The surface this binder covered was built mostly from helices. It ran from a patch of leucines and phenylalanines to a long helix where nonpolar side chains alternated with arginines and acidic residues. It belonged to the target, a PatA-like N-terminal domain-containing protein from unclassified Candidatus Eisenbacteria.

Target sequence, possibly a single domain of the protein: MGRAMNAAVLEGELQHFFATEVLQLLGLARATGRLELARGEERADLYVEDGRPVFARTTGVSVRLGDVLVHRGDIRPEAVEFALAMQKDQPGERLGEMLVKSGALSPEQVKIAVIEVQRRILYGVLLWQEGRFRFLPGERVEAEDIQLDLELDRLILEGLRIADQARSR

Starting minibinder, 81 residues: SKKEEIKELLRKLFGSEEEVDAAFDAFVAQMRELRDKYFSLRDNGLEDEYFGDVAKEYADELFGKGPVTGDEYFESKLNQD

Predicted structure:
Amino acid sequence: MGRAMNAAVLEGELQHFFATEVLQLLGLARATGRLELARGEERADLYVEDGRPVFARTTGVSVRLGDVLVHRGDIRPEAVEFALAMQKDQPGERLGEMLVKSGALSPEQVKIAVIEVQRRILYGVLLWQEGRFRFLPGERVEAEDIQLDLELDRLILEGLRIADQARSR
Amino acid sequence: SKKEEIKELLRKLFGSEEEVDAAFDAFVAQMRELRDKYFSLRDNGLEDEYFGDVAKEYADELFGKGPVTGDEYFESKLNQD
Repeated sequence: MGRAMNAAVLEGELQHFFATEVLQLLGLARATGRLELARGEERADLYVEDGRPVFARTTGVSVRLGDVLVHRGDIRPEAVEFALAMQKDQPGERLGEMLVKSGALSPEQVKIAVIEVQRRILYGVLLWQEGRFRFLPGERVEAEDIQLDLELDRLILEGLRIADQARSR
Repeated sequence: SKKEEIKELLRKLFGSEEEVDAAFDAFVAQMRELRDKYFSLRDNGLEDEYFGDVAKEYADELFGKGPVTGDEYFESKLNQD
């Protein structure tokens, strides 16, 4: 099947289209693939399956899992620092997996924090007003990644609430 | 026009002008539905029940440092055709 070999279907500038508008159009098309977003040195990838966002990550200044865990009160900063130091000696292992194996956190605590990291990435990226986007059809997230369970409509509504509350400050 | 800009993107996703026109109508309807839903939640005091505690935590990071304020983003979403 030739679908996996498609070039980028659609690209443009975020000055002309909010990321939410692009995601809405991908939703209507029930598209599957990766939406690349870039703003200066910041890069983000939003994975979409059957029109629904399922995963987000960023390579720029990012919300880190350890920071979210500390903010939530799940773990102390010193324990995160120790786990990160251990991770440098075992670079193939993810921070969350190490914390579960050590008994510091439950798998459920890590799952909640990972989803929160992805939500923070999404909210930040959805409100970008400059930069470029490019949709690459057919790319999928790895099966072992923790995935979002949010509907696009809910993400847009949460963004509207955040914007409304920022206005009322 | 914003309508024609959206349709240009839709032409890359759909195979005919008929499909593009239908998708555009669906896009506009979805935007109106979301706008109406948000105002209903806000006006009836149901935001906390529906959303939880996310919004205030992110507001300064998302809007206070960008070129667009919350008002500008909110107006953009509410006034699309």

All structures and binding effects described here came from computer modelling, and none was measured.

At the start, the binder's first helix lay against target F17 and L25, and its second reached from target Q24 to D164. The third faced target R154 through R161, the fourth sat by target Y123 and I162, and the fifth met target F18 and L160. Each round tested substitutions on the best design so far.

Round 1 combined K2R and Y50F, and with them the binder was predicted to bind the target more tightly. In the first helix, arginine kept the lysine's hydrogen bond to the backbone of target H16 and its salt bridge with E21, and added contact with F17, plausibly because its broad, flat end suits an aromatic neighbor. In the third helix, phenylalanine kept the packing and backbone hydrogen bond to target R154 but left L157. Neither substitution was tested alone, and both were carried forward.

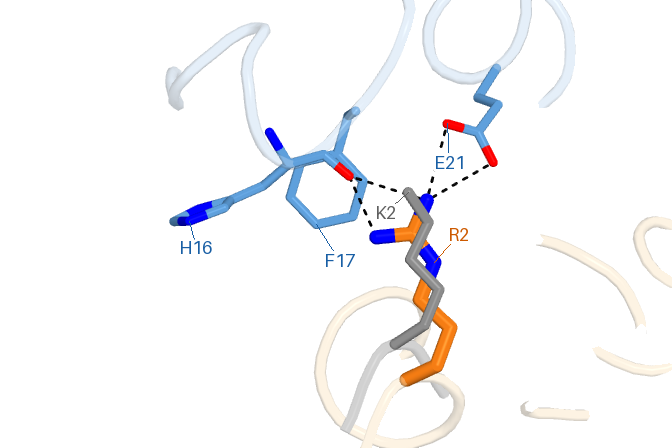
K2R, with the old side chain in gray, the new one in orange, and target H16, F17 and E21 in blue. Throughout, dashed lines are the polar contacts of just the one model drawn; the text follows the consensus of the predictions, so the two can differ.

Round 2 tried L10F in the first helix. For this variant, predicted affinity declined. Leucine had rested on target L25, and the larger ring reached L28 too. However, binder I6 lost target F17 and L25, and binder F14 lost L28, suggesting that the ring gained its contact at its neighbors' expense.

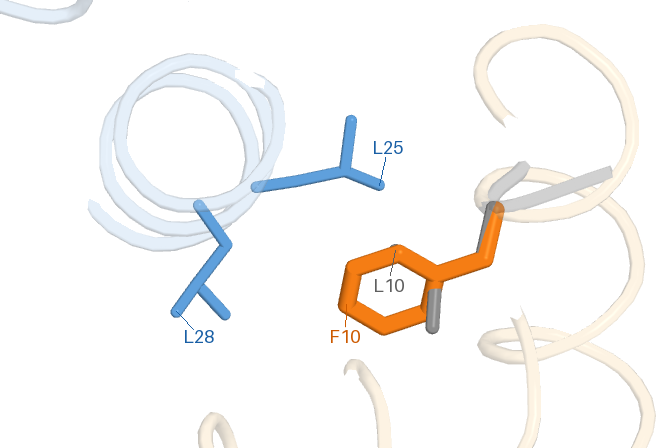
L10F beside target L25 and L28.

Round 3 paired L13Y in the first helix with L34F in the second. The expected effect on affinity was strongly detrimental. Tyrosine kept target A29 but exchanged L25 and L26 for target L10 and F135, while phenylalanine kept target D153 and I156 but lost L157. The whole binder shifted, perhaps because one or both rings were too bulky for a leucine's place.

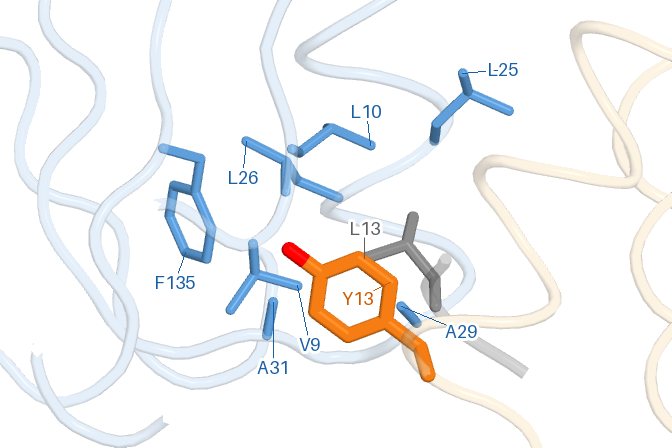
L13Y among target residues including L10, L25, L26, A29 and F135.

Round 4 introduced L10K and P67Y, with which the binder was predicted to bind far less tightly. Binder L10 had touched target L25, and P67, in the loop after the fourth helix, had lain against target A163 and R167 with a backbone hydrogen bond to the latter. The variant could not be placed reliably, so its contacts were unknown. A charge in a nonpolar patch or the loss of proline's rigidity could each have been responsible.

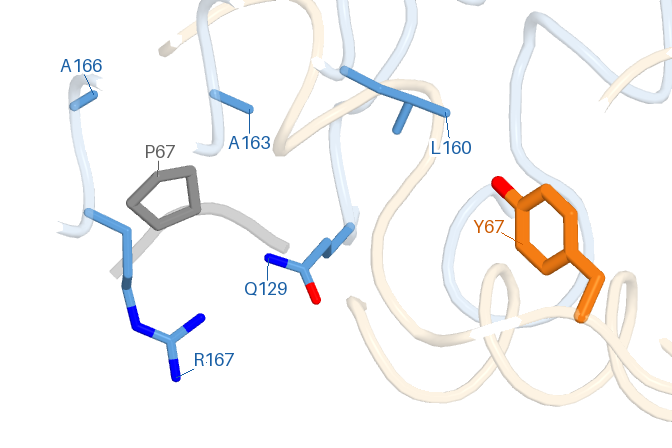
P67Y laid onto the earlier design's pose, near target Q129, A163, A166 and R167.

Round 5 made Q80L near the binder's C-terminus, and computed affinity improved. Glutamine had met target E21 in the starting design but by now had no lasting contact, and leucine made none either. Elsewhere, binder Y58 gained a hydrogen bond to target E116 and contact with Y123 and I162, while some other contacts lapsed. Nothing local explained the gain. Q80L joined K2R and Y50F in the best design so far.

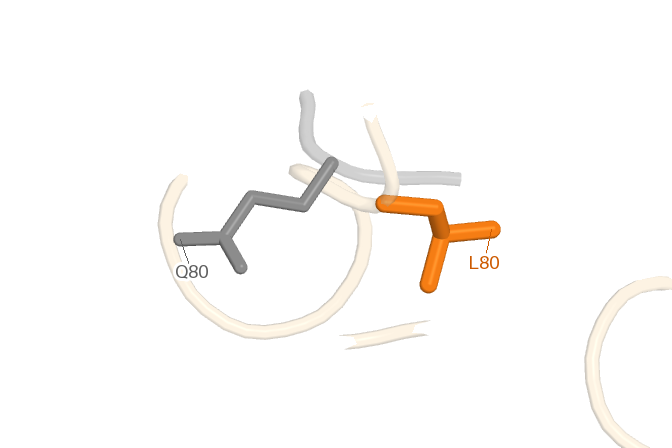
Q80L, with no target residue near enough to draw.

Round 6 tested G66N in the loop after the fourth helix. Its modelled effect on affinity was strongly detrimental. Glycine had only grazed target A163, A166 and R167, whereas asparagine formed a hydrogen bond to Q129. Meanwhile, binder F14, A26 and Q30 all lost target L28. Glycine permits tight turns and close approaches, which may have mattered more than the new bond.

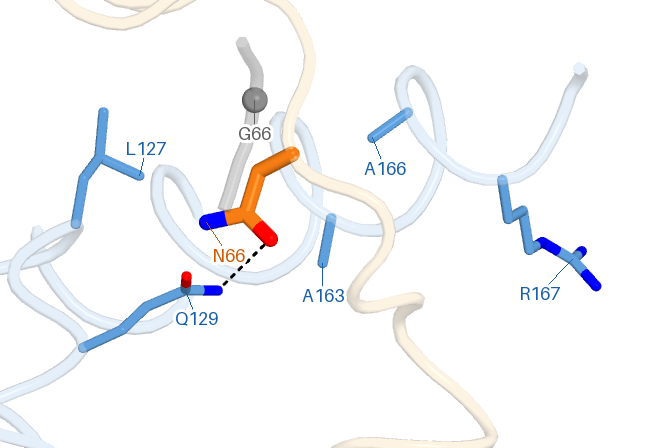
G66N near target L127, Q129, A163, A166 and R167.

Round 7 placed L62Y in the fourth helix. With it, the binder was predicted to bind about as tightly. The side chain moved from target Y123 to A166, which binder F63 gave up. This looked like an even exchange of nonpolar contacts, and leucine was retained.

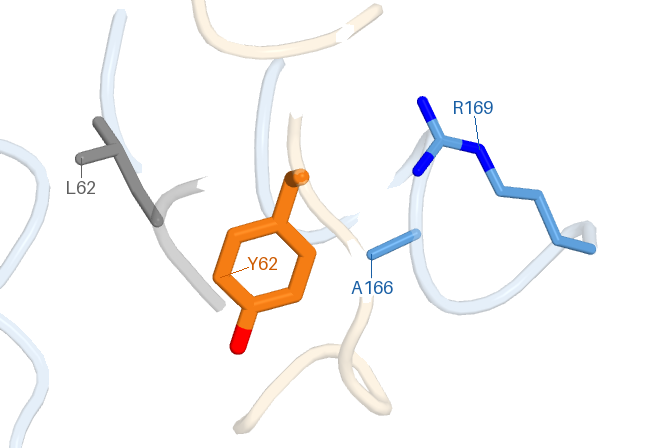
L62Y near target A166 and R169, with the old binder laid onto the new pose.

Round 8 combined G66D with K77S. For this variant, predicted affinity declined sharply. Aspartate found no stable partner in place of glycine's light contacts. In the fifth helix, serine lost the lysine's salt bridge to target E21 and only brushed F18 and E21. Either substitution could have contributed, though round 6 cast suspicion on removing the glycine.

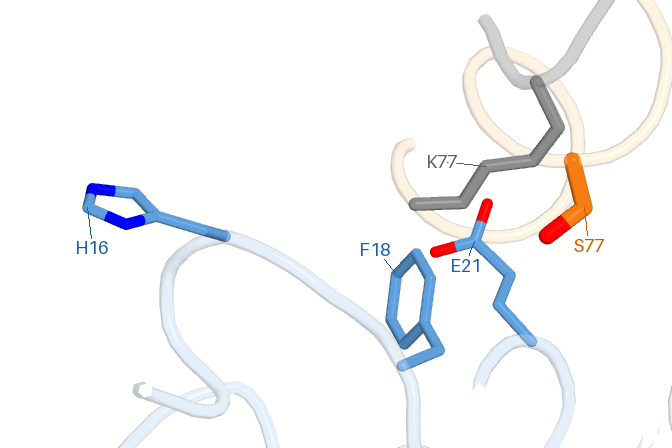
K77S beside target H16, F18 and E21.

Round 9 altered the first helix with I6K and L13A. The expected effect on affinity was detrimental. Lysine traded isoleucine's contact with target F17 for a salt bridge to E21, but binder R2 lost its own bridge to that glutamate. Alanine kept target L25 and met M5, yet lost L26 and A29. The pair apparently surrendered nonpolar packing while merely relocating a salt bridge.

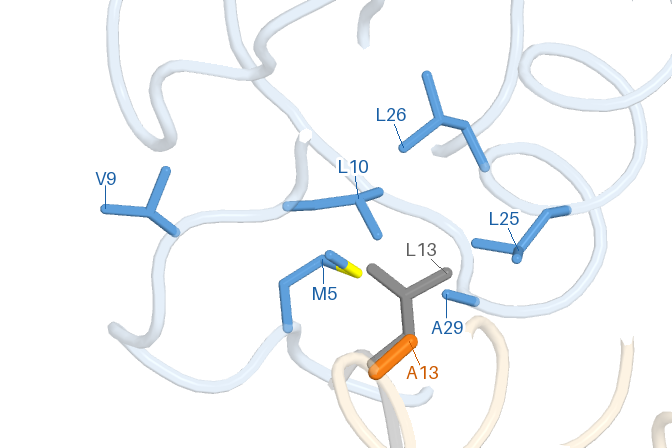
L13A among target residues including M5, L25, L26 and A29.

Round 10 brought L34I and K77V, with which the modelled binder held the target about as tightly. Isoleucine met the same target residues as leucine: D153, I156 and L157. Valine stayed against target F18 and E21 without the salt bridge, suggesting that this charge pair was dispensable. Neither substitution was kept.

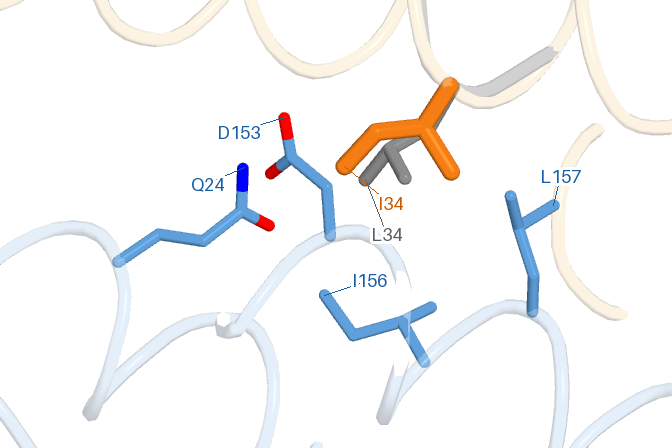
L34I with target Q24, D153, I156 and L157.

Round 11 tried K65V in the loop after the fourth helix, and predicted affinity held steady. Neither lysine nor valine engaged the target consistently, which probably explained why removing the charge mattered little. Lysine stayed.

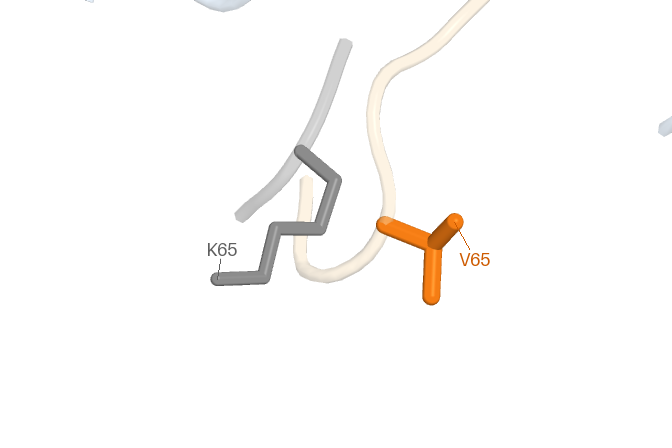
K65V, with no target residue within drawing distance.

Round 12 put A59Y and F63L into the fourth helix. Essentially no effect on affinity was expected. Tyrosine reached target Y123 and I162 instead of alanine's Q165 and A166, and leucine kept target I162 and A163 but lost A166. Binder A55 lost packing and Y58 lost its hydrogen bond to target E116, possibly offsetting any gain. The pair was not adopted.

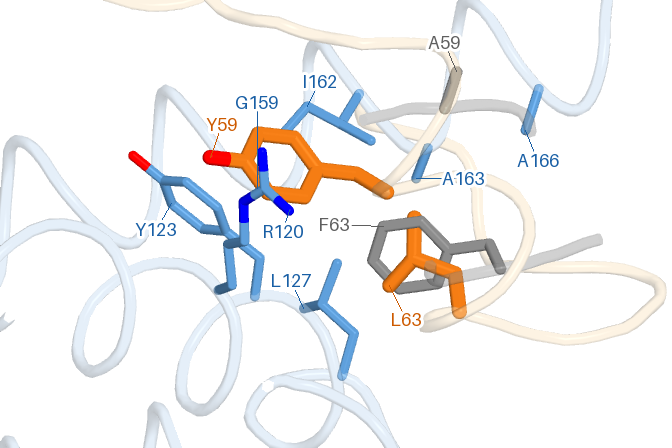
F63L and A59Y with target residues including Y123, I162, A163 and A166.

Round 13 tested F63A alone. With it, the binder was predicted to bind about as tightly as the best design so far, which stayed unchanged. The ring had covered target I162, A163 and A166, while alanine scarcely reached A166. The contacts did not explain this tolerance, a reminder that a well-packed side chain may contribute little.

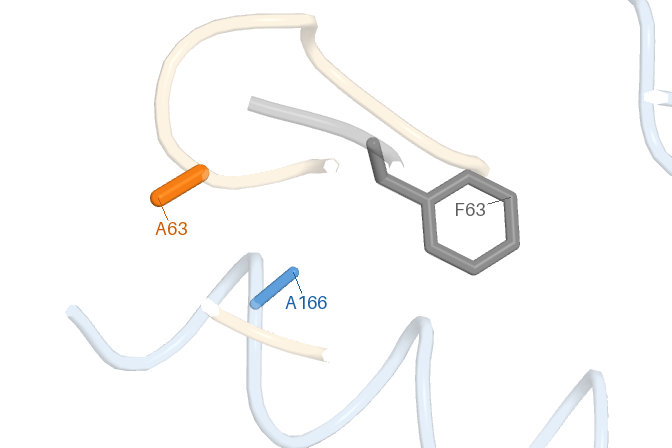
F63A beside target A166, with the old binder laid onto the new pose.

Round 14 paired L10V with E47N. For this variant, computed affinity declined. The shorter valine hardly reached target L25, and asparagine in the third helix stayed against target R161 but lacked glutamate's salt bridge. Binder Y58 also lost target E116 and Y123. Looser packing and the missing charge were both plausible causes.

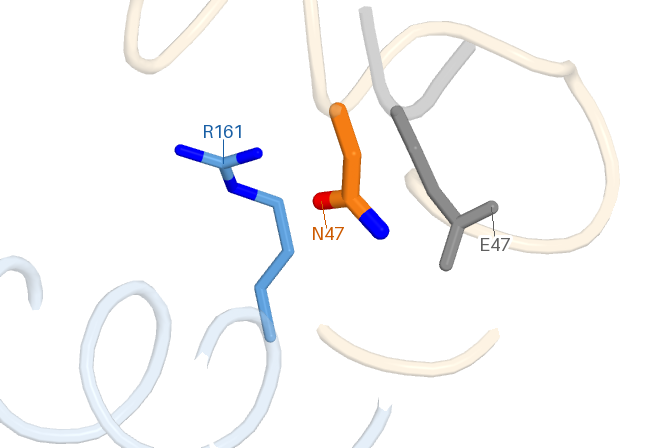
E47N beside target R161.

Round 15 made K65Y, and no appreciable effect on affinity was predicted. Like lysine and valine, tyrosine found no lasting partner on the target, so this loop position seemed indifferent to side-chain chemistry. It was not carried forward.

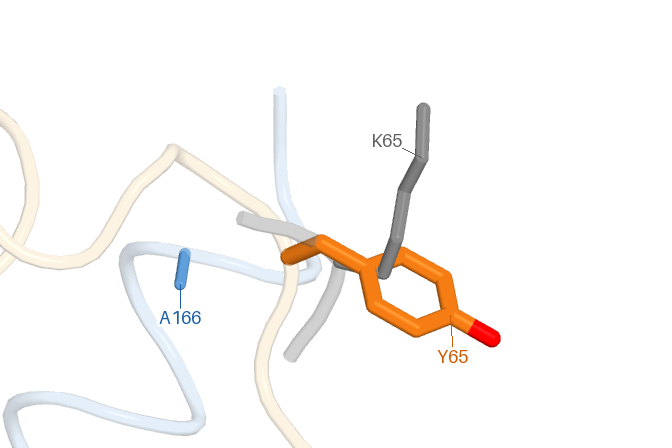
K65Y near target A166.

Round 16 combined F27V in the second helix with E61S in the fourth. With these, binding was predicted to be about as tight. Valine kept target L25 and exchanged E21 and Q24 for L28, a suitable nonpolar partner. Serine gave up glutamate's salt bridge to target R120 and touched Y123. Gains and losses may have balanced, and neither substitution was retained.

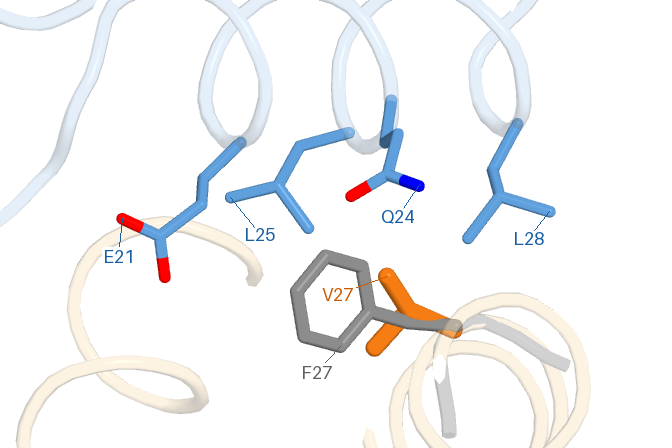
F27V with target E21, Q24, L25 and L28.

Round 17 joined M31T in the second helix with the reversion F50Y. For this variant, modelled affinity held steady. Threonine formed a hydrogen bond to target Q24, which methionine had only skimmed, and tyrosine regained target L157 while keeping R154. This hinted that either ring served at position 50, although M31T could have masked a difference. The pair was not kept.

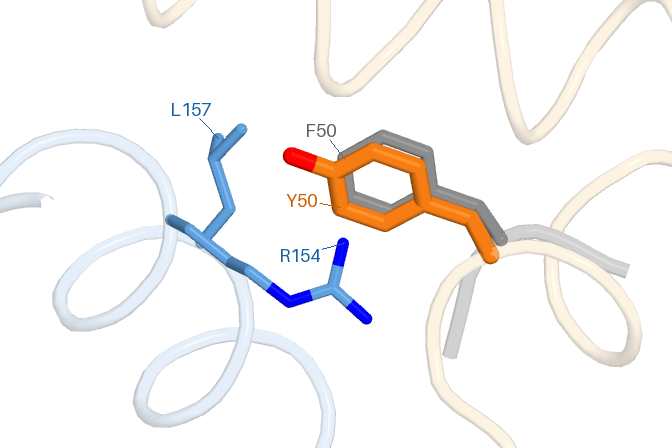
F50Y beside target R154 and L157.

The best design overall came from round 5 and carried K2R, Y50F and Q80L. It was predicted to bind far better than the starting design, and its interface was modelled with confidence.

Final sequence: SRKEEIKELLRKLFGSEEEVDAAFDAFVAQMRELRDKYFSLRDNGLEDEFFGDVAKEYADELFGKGPVTGDEYFESKLNLD

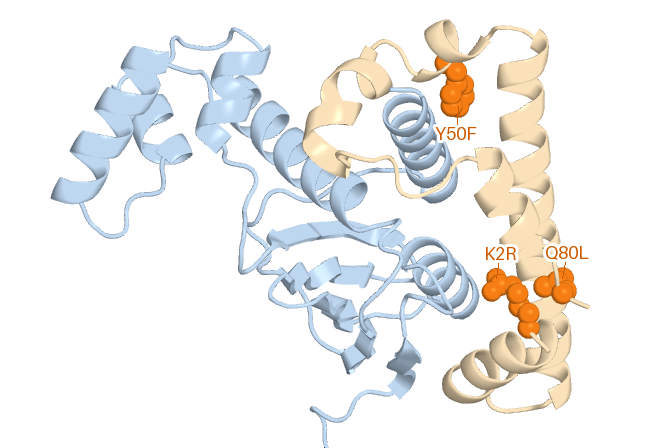
The final complex, with the target in pale blue, the binder in pale orange and the side chains that differ from the start as orange spheres.

Taken together, the predictions favored medium-sized aliphatic side chains on the binder's first helix, where I6, L9, L10 and L13 covered the patch around target F17, L25 and A29. Every variant replacing binder L10 or L13 fared worse, although only L10F was tested alone. They also favored glycine at binder position 66 and, less certainly, proline at 67. At binder position 34, leucine or isoleucine suited target I156 and L157.

Around these positions, the favored design matched charges, with binder R2 against target E21 and binder E47 and D48 against target R161. It set aromatic F50, F51 and Y58 against the target's helices and carried leucine at position 80, whose predicted benefit had no direct contact behind it. Binder positions 62, 63 and 65 tolerated the single substitutions tried, while 27, 31, 59, 61 and 77 accepted certain changes in pairs. The predictions argued against bulky, shortened or charged replacements on the first helix's nonpolar face, and against replacing the loop glycine, even to gain a hydrogen bond.